Minibinder design against 8-oxo-dGTP diphosphatase

The binder, an 80-residue helical miniprotein, covers a surface of strands, loops and a short stretch of helix on the 8-oxo-dGTP diphosphatase of Actinomycetes. Acidic, basic and hydrophobic side chains lie close together there.

Target sequence: MTPRADRIVVVGAALFDGGRLLAARRSAPADLAGRWELPGGKVEPGERPEDALARELREELGVDAEPVGRVPGEWPLRAPYVLRVWTARLRPGSPAPRPLQDHDELRWLTPDEIWDVAWLDQDVPAVREALARSGAGLPGHTAASRGVSNTQGTASNPQGPAAARQPRDPGS

Starting binder: PPMPELTEDEKRALRHMFEKPDPRAVEGEESAARIQRVLEALAAEFGVSLAELDRILSAPGEPTSPAARRIKRRYRRILR

At the start, the binder loop around P23 and R24 meets target E37, K42, L77, R78 and D123, while helix 3 rests against target I8, P80 and Y81. All structures and binding changes here are computed, with nothing measured in the lab. Each step mutates the template, meaning the best design so far, and is compared with it.

Step 1. P23R and D54P change two contact residues. Loop residue P23 lies against target V10, K42 and Y81 and shares a backbone hydrogen bond with R78, while D54 in helix 3 bonds to target K42 and Y81. The predicted outcome is a loss of binding. The variant cannot be placed reliably, but proline may both distort helix 3 and remove its polar contacts.

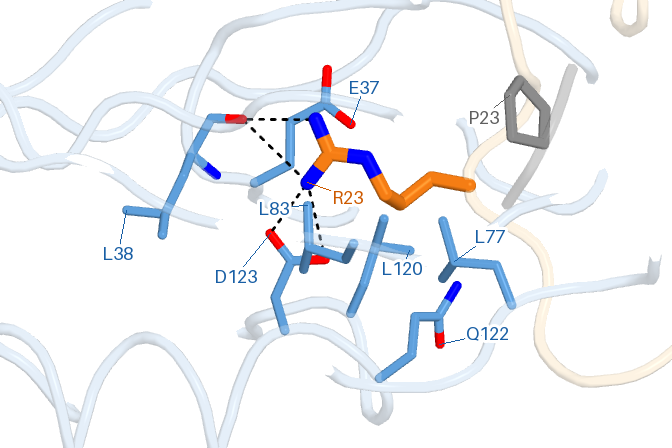
P23R near target E37, L77 and D123, with the old side chain gray, the new one orange and target residues blue. Dashes in these pictures mark polar contacts in a single prediction; the text counts only contacts that most of the models share.

Step 2. S49T alters a loop residue that grazes target D6, and D54S shortens the partner of target K42 and Y81. Should both be made, recognition of the target is expected to deteriorate. Again no dependable pose emerges. Both steps so far remove D54, which suggests that its carboxylate matters, though neither isolates it.

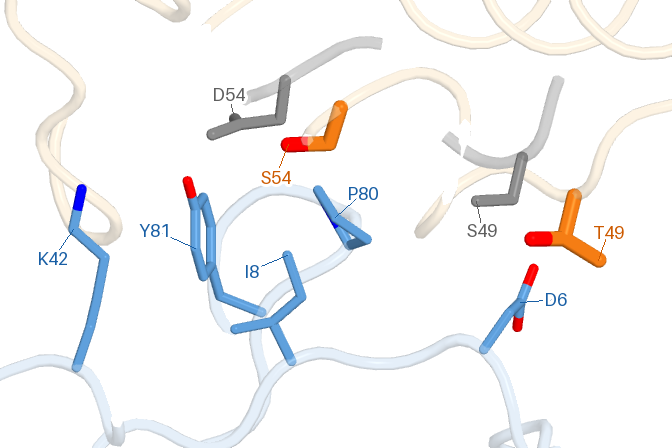
D54S and S49T with target D6, I8, K42 and Y81.

Step 3. D9S and H16W replace helix 1 residues that have no steady target contact. The prediction places the pair far above the template, and both are carried forward. S9 hydrogen-bonds to target D31, and W16 rests on target A28 and P29. The broad indole probably buries this small nonpolar patch, while serine removes a negative charge near an acid.

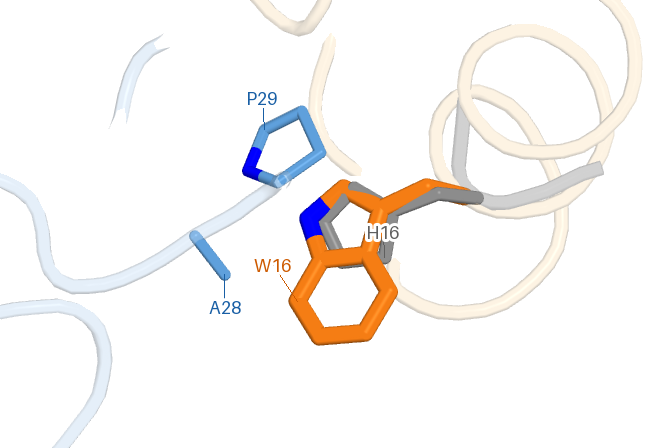
H16W beside target A28 and P29, with the old binder laid onto the new pose.

Step 4. M17S shrinks a helix 1 residue lying against target R78 and Y81, and P21G removes a loop proline that meets target K42. The computed binding outlook is likely positive, and both join the template. S17 hydrogen-bonds to target R78, which also gains contact with binder L14 and a salt bridge with binder D54. G21 only brushes target K42. The smaller residues may let the arginine settle among more partners.

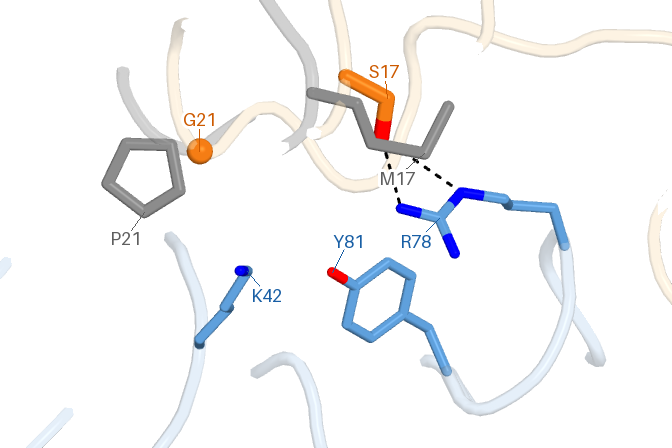
M17S and P21G with target K42, R78 and Y81.

Step 5. L14K puts a charge where a helix 1 leucine touches target R78, and S49L enlarges the serine that skims target D6. Together they are predicted to weaken binding greatly. No trustworthy pose is available, so repulsion between the lysine and target R78 is only a plausible explanation.

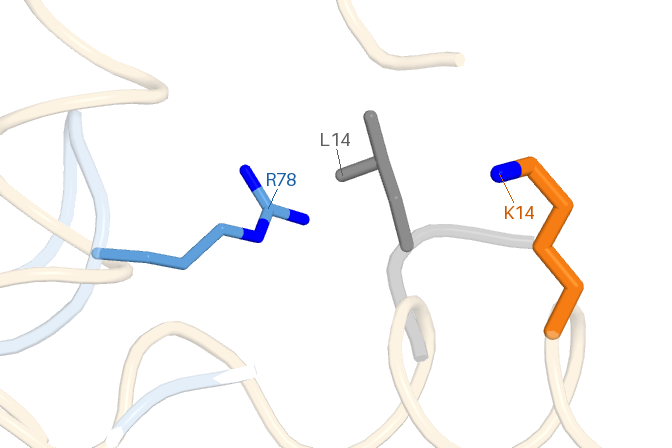
L14K beside target R78, with the variant laid onto the earlier design's pose.

Step 6. W16H restores histidine over target A28 and P29. R24Y replaces a loop arginine that forms salt bridges with target E37 and D123 and bonds to the L38 backbone. As a result, predicted affinity is lost. H16 reaches only target P29, and Y24 hydrogen-bonds to target D123 but makes neither salt bridge. Both the smaller ring and the missing charge could contribute.

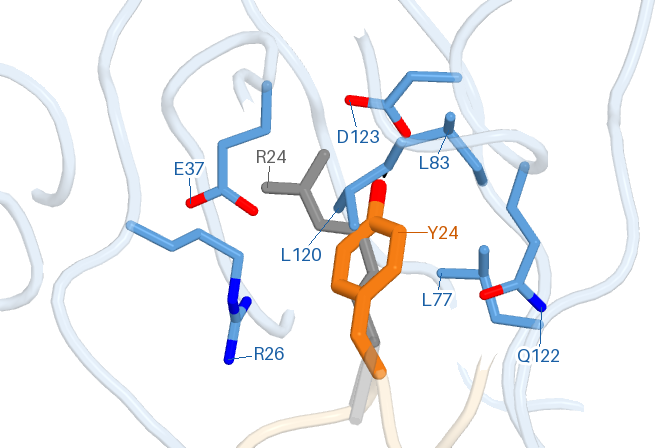
R24Y among target E37, L77, L120 and D123.

Step 7. T7N changes a loop residue with no lasting target contact, and W16F trims the ring covering target A28 and P29. The modelled outcome is a loss of binding. N7 stays free and F16 touches both residues, while binder D54 loses its salt bridge to target K42. Phenylalanine may bury less surface, though the local contacts do not explain the drop.

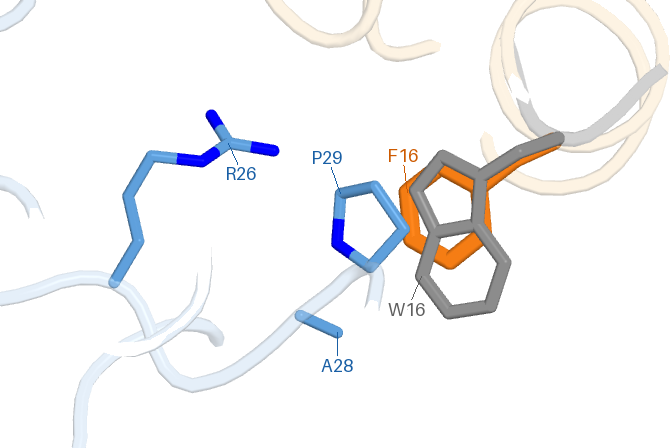
W16F with target R26, A28 and P29.

Step 8. V26T and E27A both fall in the binding loop. V26 touches target R78, while E27 lies against target L32 and L120, pairs with R35 and hydrogen-bonds to the D121 backbone. With these mutations, recognition is predicted to deteriorate. T26 only grazes the target, and A27 retains just target L32. Lost packing at one position and lost polar bonds at the other are both possible causes.

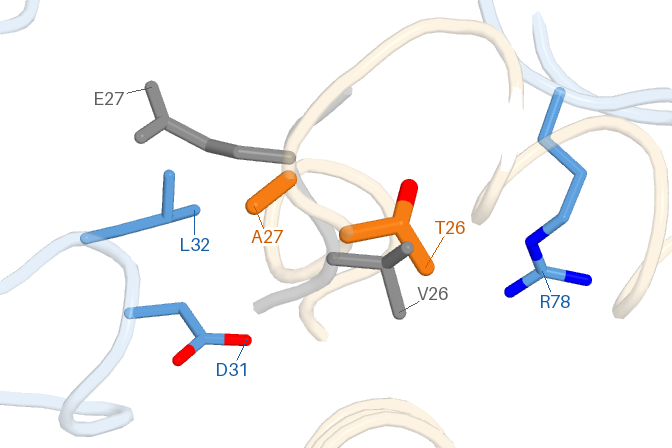
E27A and V26T near target D31, L32 and R78, with the old binder laid onto the new pose.

Step 9. E27L makes the partner of target R35 and D121 nonpolar, and S58P replaces a helix 3 serine lightly touching target K42 and Y81. Computation places the variant far below the template. The pose shifts, L27 hardly reaches target L32 and D121, and P58 has no steady contact. Leucine cannot form the side-chain hydrogen bond, and proline may also disturb the helix.

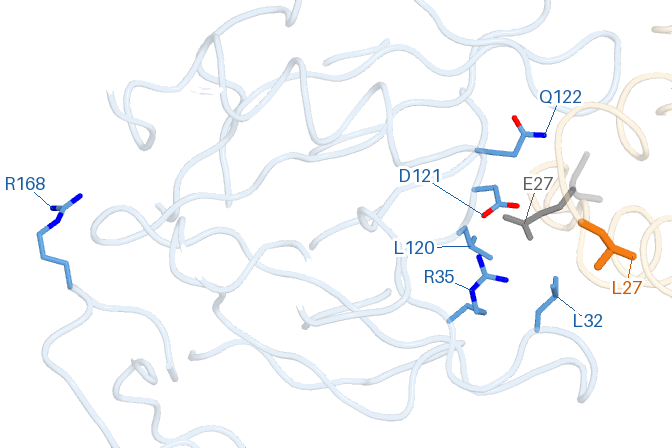
E27L with target L32, R35, L120 and D121.

Step 10. F18M changes a helix 1 residue resting on target R78, and R24E reverses the charge facing target E37 and D123. The predicted binding outlook is likely negative. M18 keeps its contact, but E24 now sits close to both target acids. Trading attraction for repulsion seems the likelier cause.

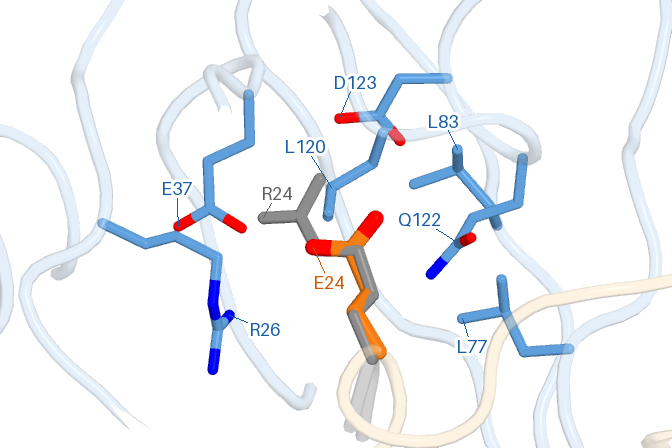
R24E among target R26, E37, L77 and D123.

Step 11. R24F removes the charge that pairs with target E37 and D123, and E27R reverses the one that pairs with target R35. The combination sharply weakens modelled binding. F24 finds nonpolar neighbors in target V10, L77, L83 and L120. R27 forms a salt bridge with target D121 but loses the backbone bond and approaches target R35. The new contacts apparently cannot replace the old ones.

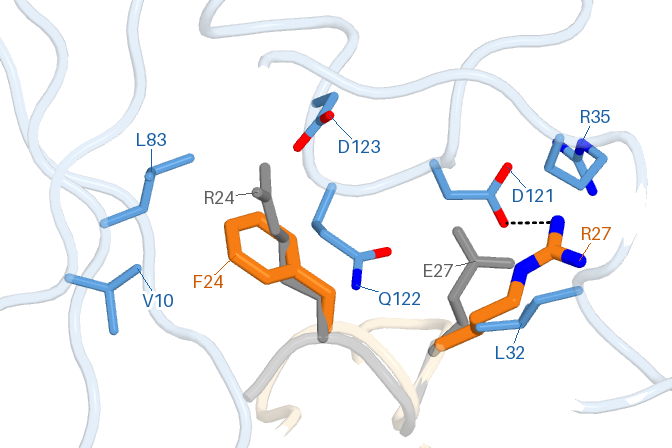
R24F and E27R with target V10, R35, L83, D121 and D123.

Step 12. W16R replaces the indole on target A28 and P29, and E27L again removes the group bonded to target R35 and D121. As a result, much predicted affinity is lost. R16 still covers its patch and pairs with target D102, though it nears the positive target R26. L27 touches only target L32. Two large drops involving E27L suggest that leucine suits this site poorly.

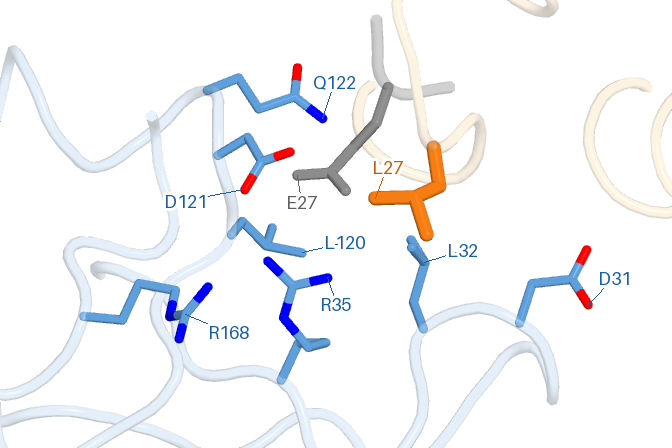
E27L near target D31, L32, R35 and D121.

Step 13. K20H changes a helix 1 residue with no stable contact, and E27N puts a shorter, neutral amide in place of the acid bonded to target R35 and D121. The computed outcome is a gain in binding, and both enter the template. H20 remains free. N27 gives up the salt bridge but still lies against target L32 and L120 and bonds to the D121 backbone. That bond and fit appear to matter more than charge, although K20H may share the credit. Elsewhere, binder R12 pairs with target D31.

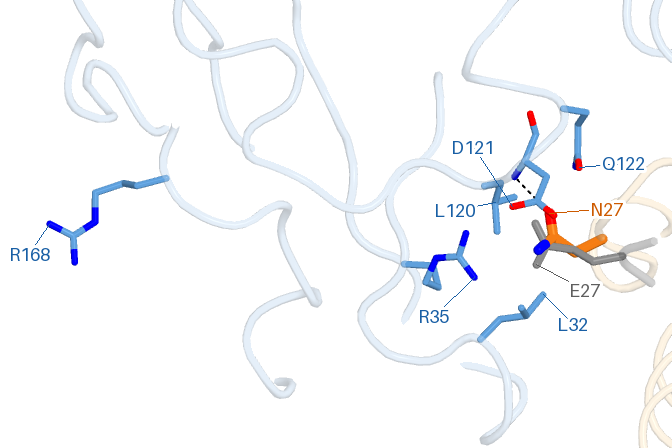
E27N with target L32, R35, L120 and D121.

Step 14. S9R lengthens a residue that now just brushes target D31, and Q36Y changes a helix 2 residue resting on target A79. Should both be made, recognition is expected to continue about unaltered, so the template stays. R9 forms a salt bridge with target D31, and Y36 adds contacts with target M1. These may be too peripheral to help, or be offset as binder L50 leaves target P80.

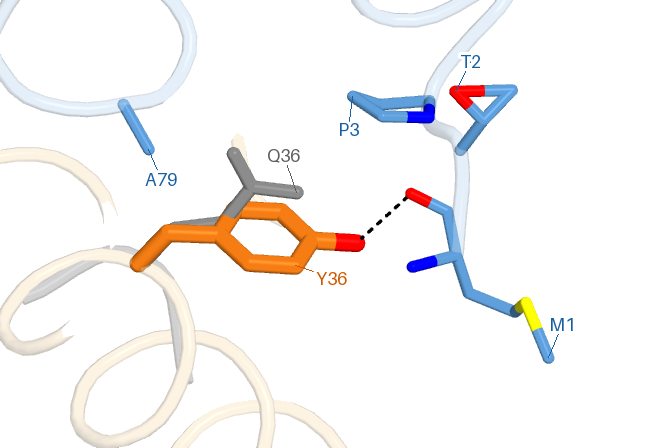
Q36Y with target M1, T2, P3 and A79.

Step 15. A25F enlarges a loop alanine set against target P29, and I35V shortens a helix 2 residue that skims target R78. The prediction puts the pair far below the template. F25 meets target R78 instead of P29, V35 has no steady contact, and binder L14 and V26 lose their hold on that arginine. The bulky ring may crowd out its established partners.

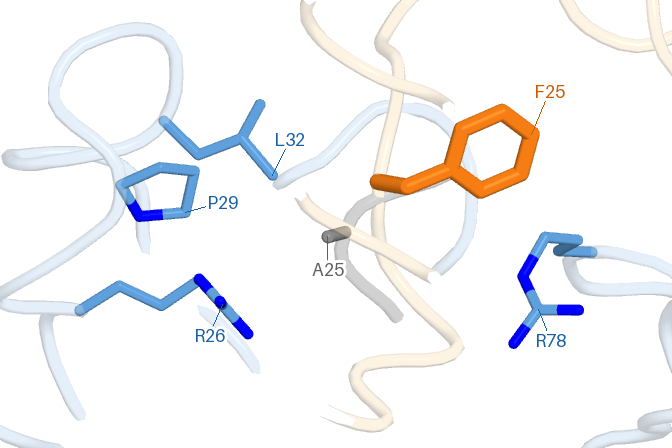
A25F among target R26, P29, L32 and R78.

Step 16. D22Q neutralizes the loop residue paired with target R26, and N27H replaces the amide bonded to the target D121 backbone. The modelled binding outlook is strongly negative. Both new side chains make only glancing contact. The salt bridge and the hydrogen bond disappear together, and either loss could account for the result.

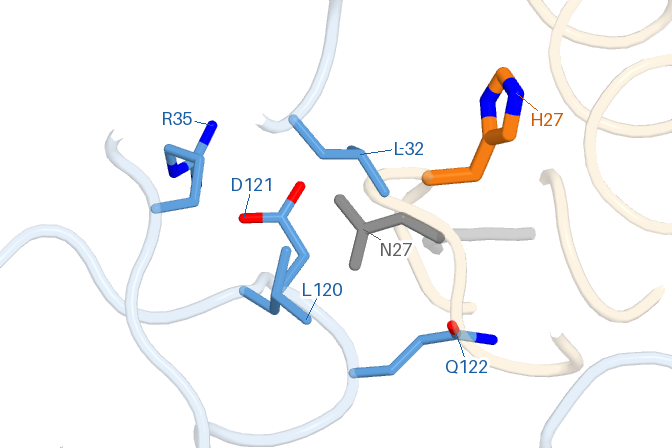
N27H with target L32, L120, D121 and Q122.

Step 17. W16M removes the ring over target A28 and P29, and L39D puts an acid where a helix 2 leucine meets target R78 and A79. The mutations are predicted to weaken binding greatly. M16 keeps only target P29, and D39 scarcely reaches the target, forming no salt bridge with the arginine. Reduced nonpolar burial at both sites is a likely reason.

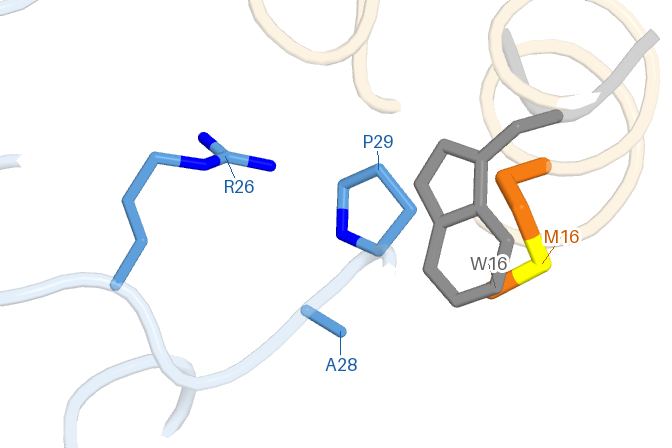
W16M beside target R26, A28 and P29.

Step 18. P23R replaces the proline against target K42 and Y81, and R24L removes the arginine held by target E37, L38 and D123. As a result, computed affinity is lost. R23 keeps the backbone bond to target R78 and lies along V10, L77 and Y81. L24 touches target L32, L77 and Q122 without polar bonds. An arginine one position earlier apparently cannot stand in for R24.

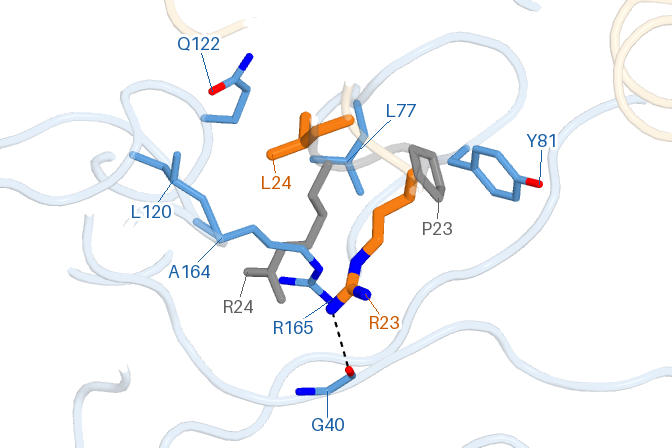
R24L and P23R with target L77, Y81, L120 and Q122.

The best design overall is the template from step 13, which carries D9S, H16W, M17S, K20H, P21G and E27N. It is predicted to bind far better than the start, with a confidently modelled interface.

Final binder: PPMPELTESEKRALRWSFEHGDPRAVNGEESAARIQRVLEALAAEFGVSLAELDRILSAPGEPTSPAARRIKRRYRRILR

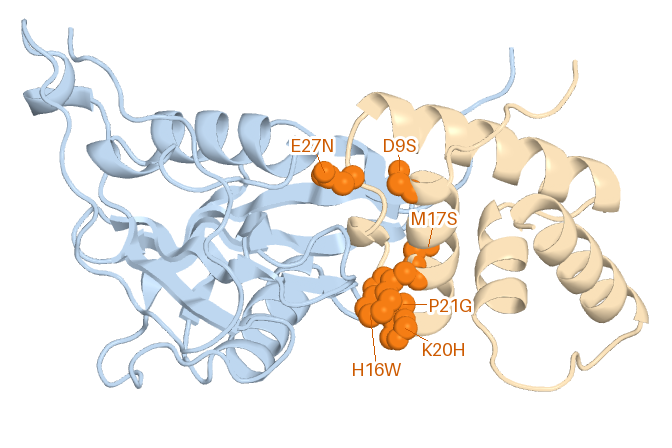
The whole final complex, with the target pale blue, the binder pale orange and side chains that differ from the start as orange spheres.

The predictions favor a binder loop with well-placed polar groups. Binder position 24 suits arginine, facing target E37 and D123, and position 22 suits aspartate, facing target R26. Position 27 suits a side chain that hydrogen-bonds to the target D121 backbone, as asparagine does without a charge. Glycine at 21, proline at 23 and alanine at 25 complete the favored loop.

Around that loop, the predictions favor tryptophan at binder position 16 to cover target A28 and P29. Target R78 is best surrounded by the binder's nonpolar L14, F18, V26 and L39, with a small hydrogen-bonding serine at 17 and an aspartate at 54 that also bonds to target Y81.

Because mutations come in pairs, these individual preferences are inferences. The predictions argue against neutral or acidic residues at binder position 24, side chains at 27 that lose the backbone bond, bulk at 25, charge at 14 or 39, proline in helix 3, and replacing W16 or D54.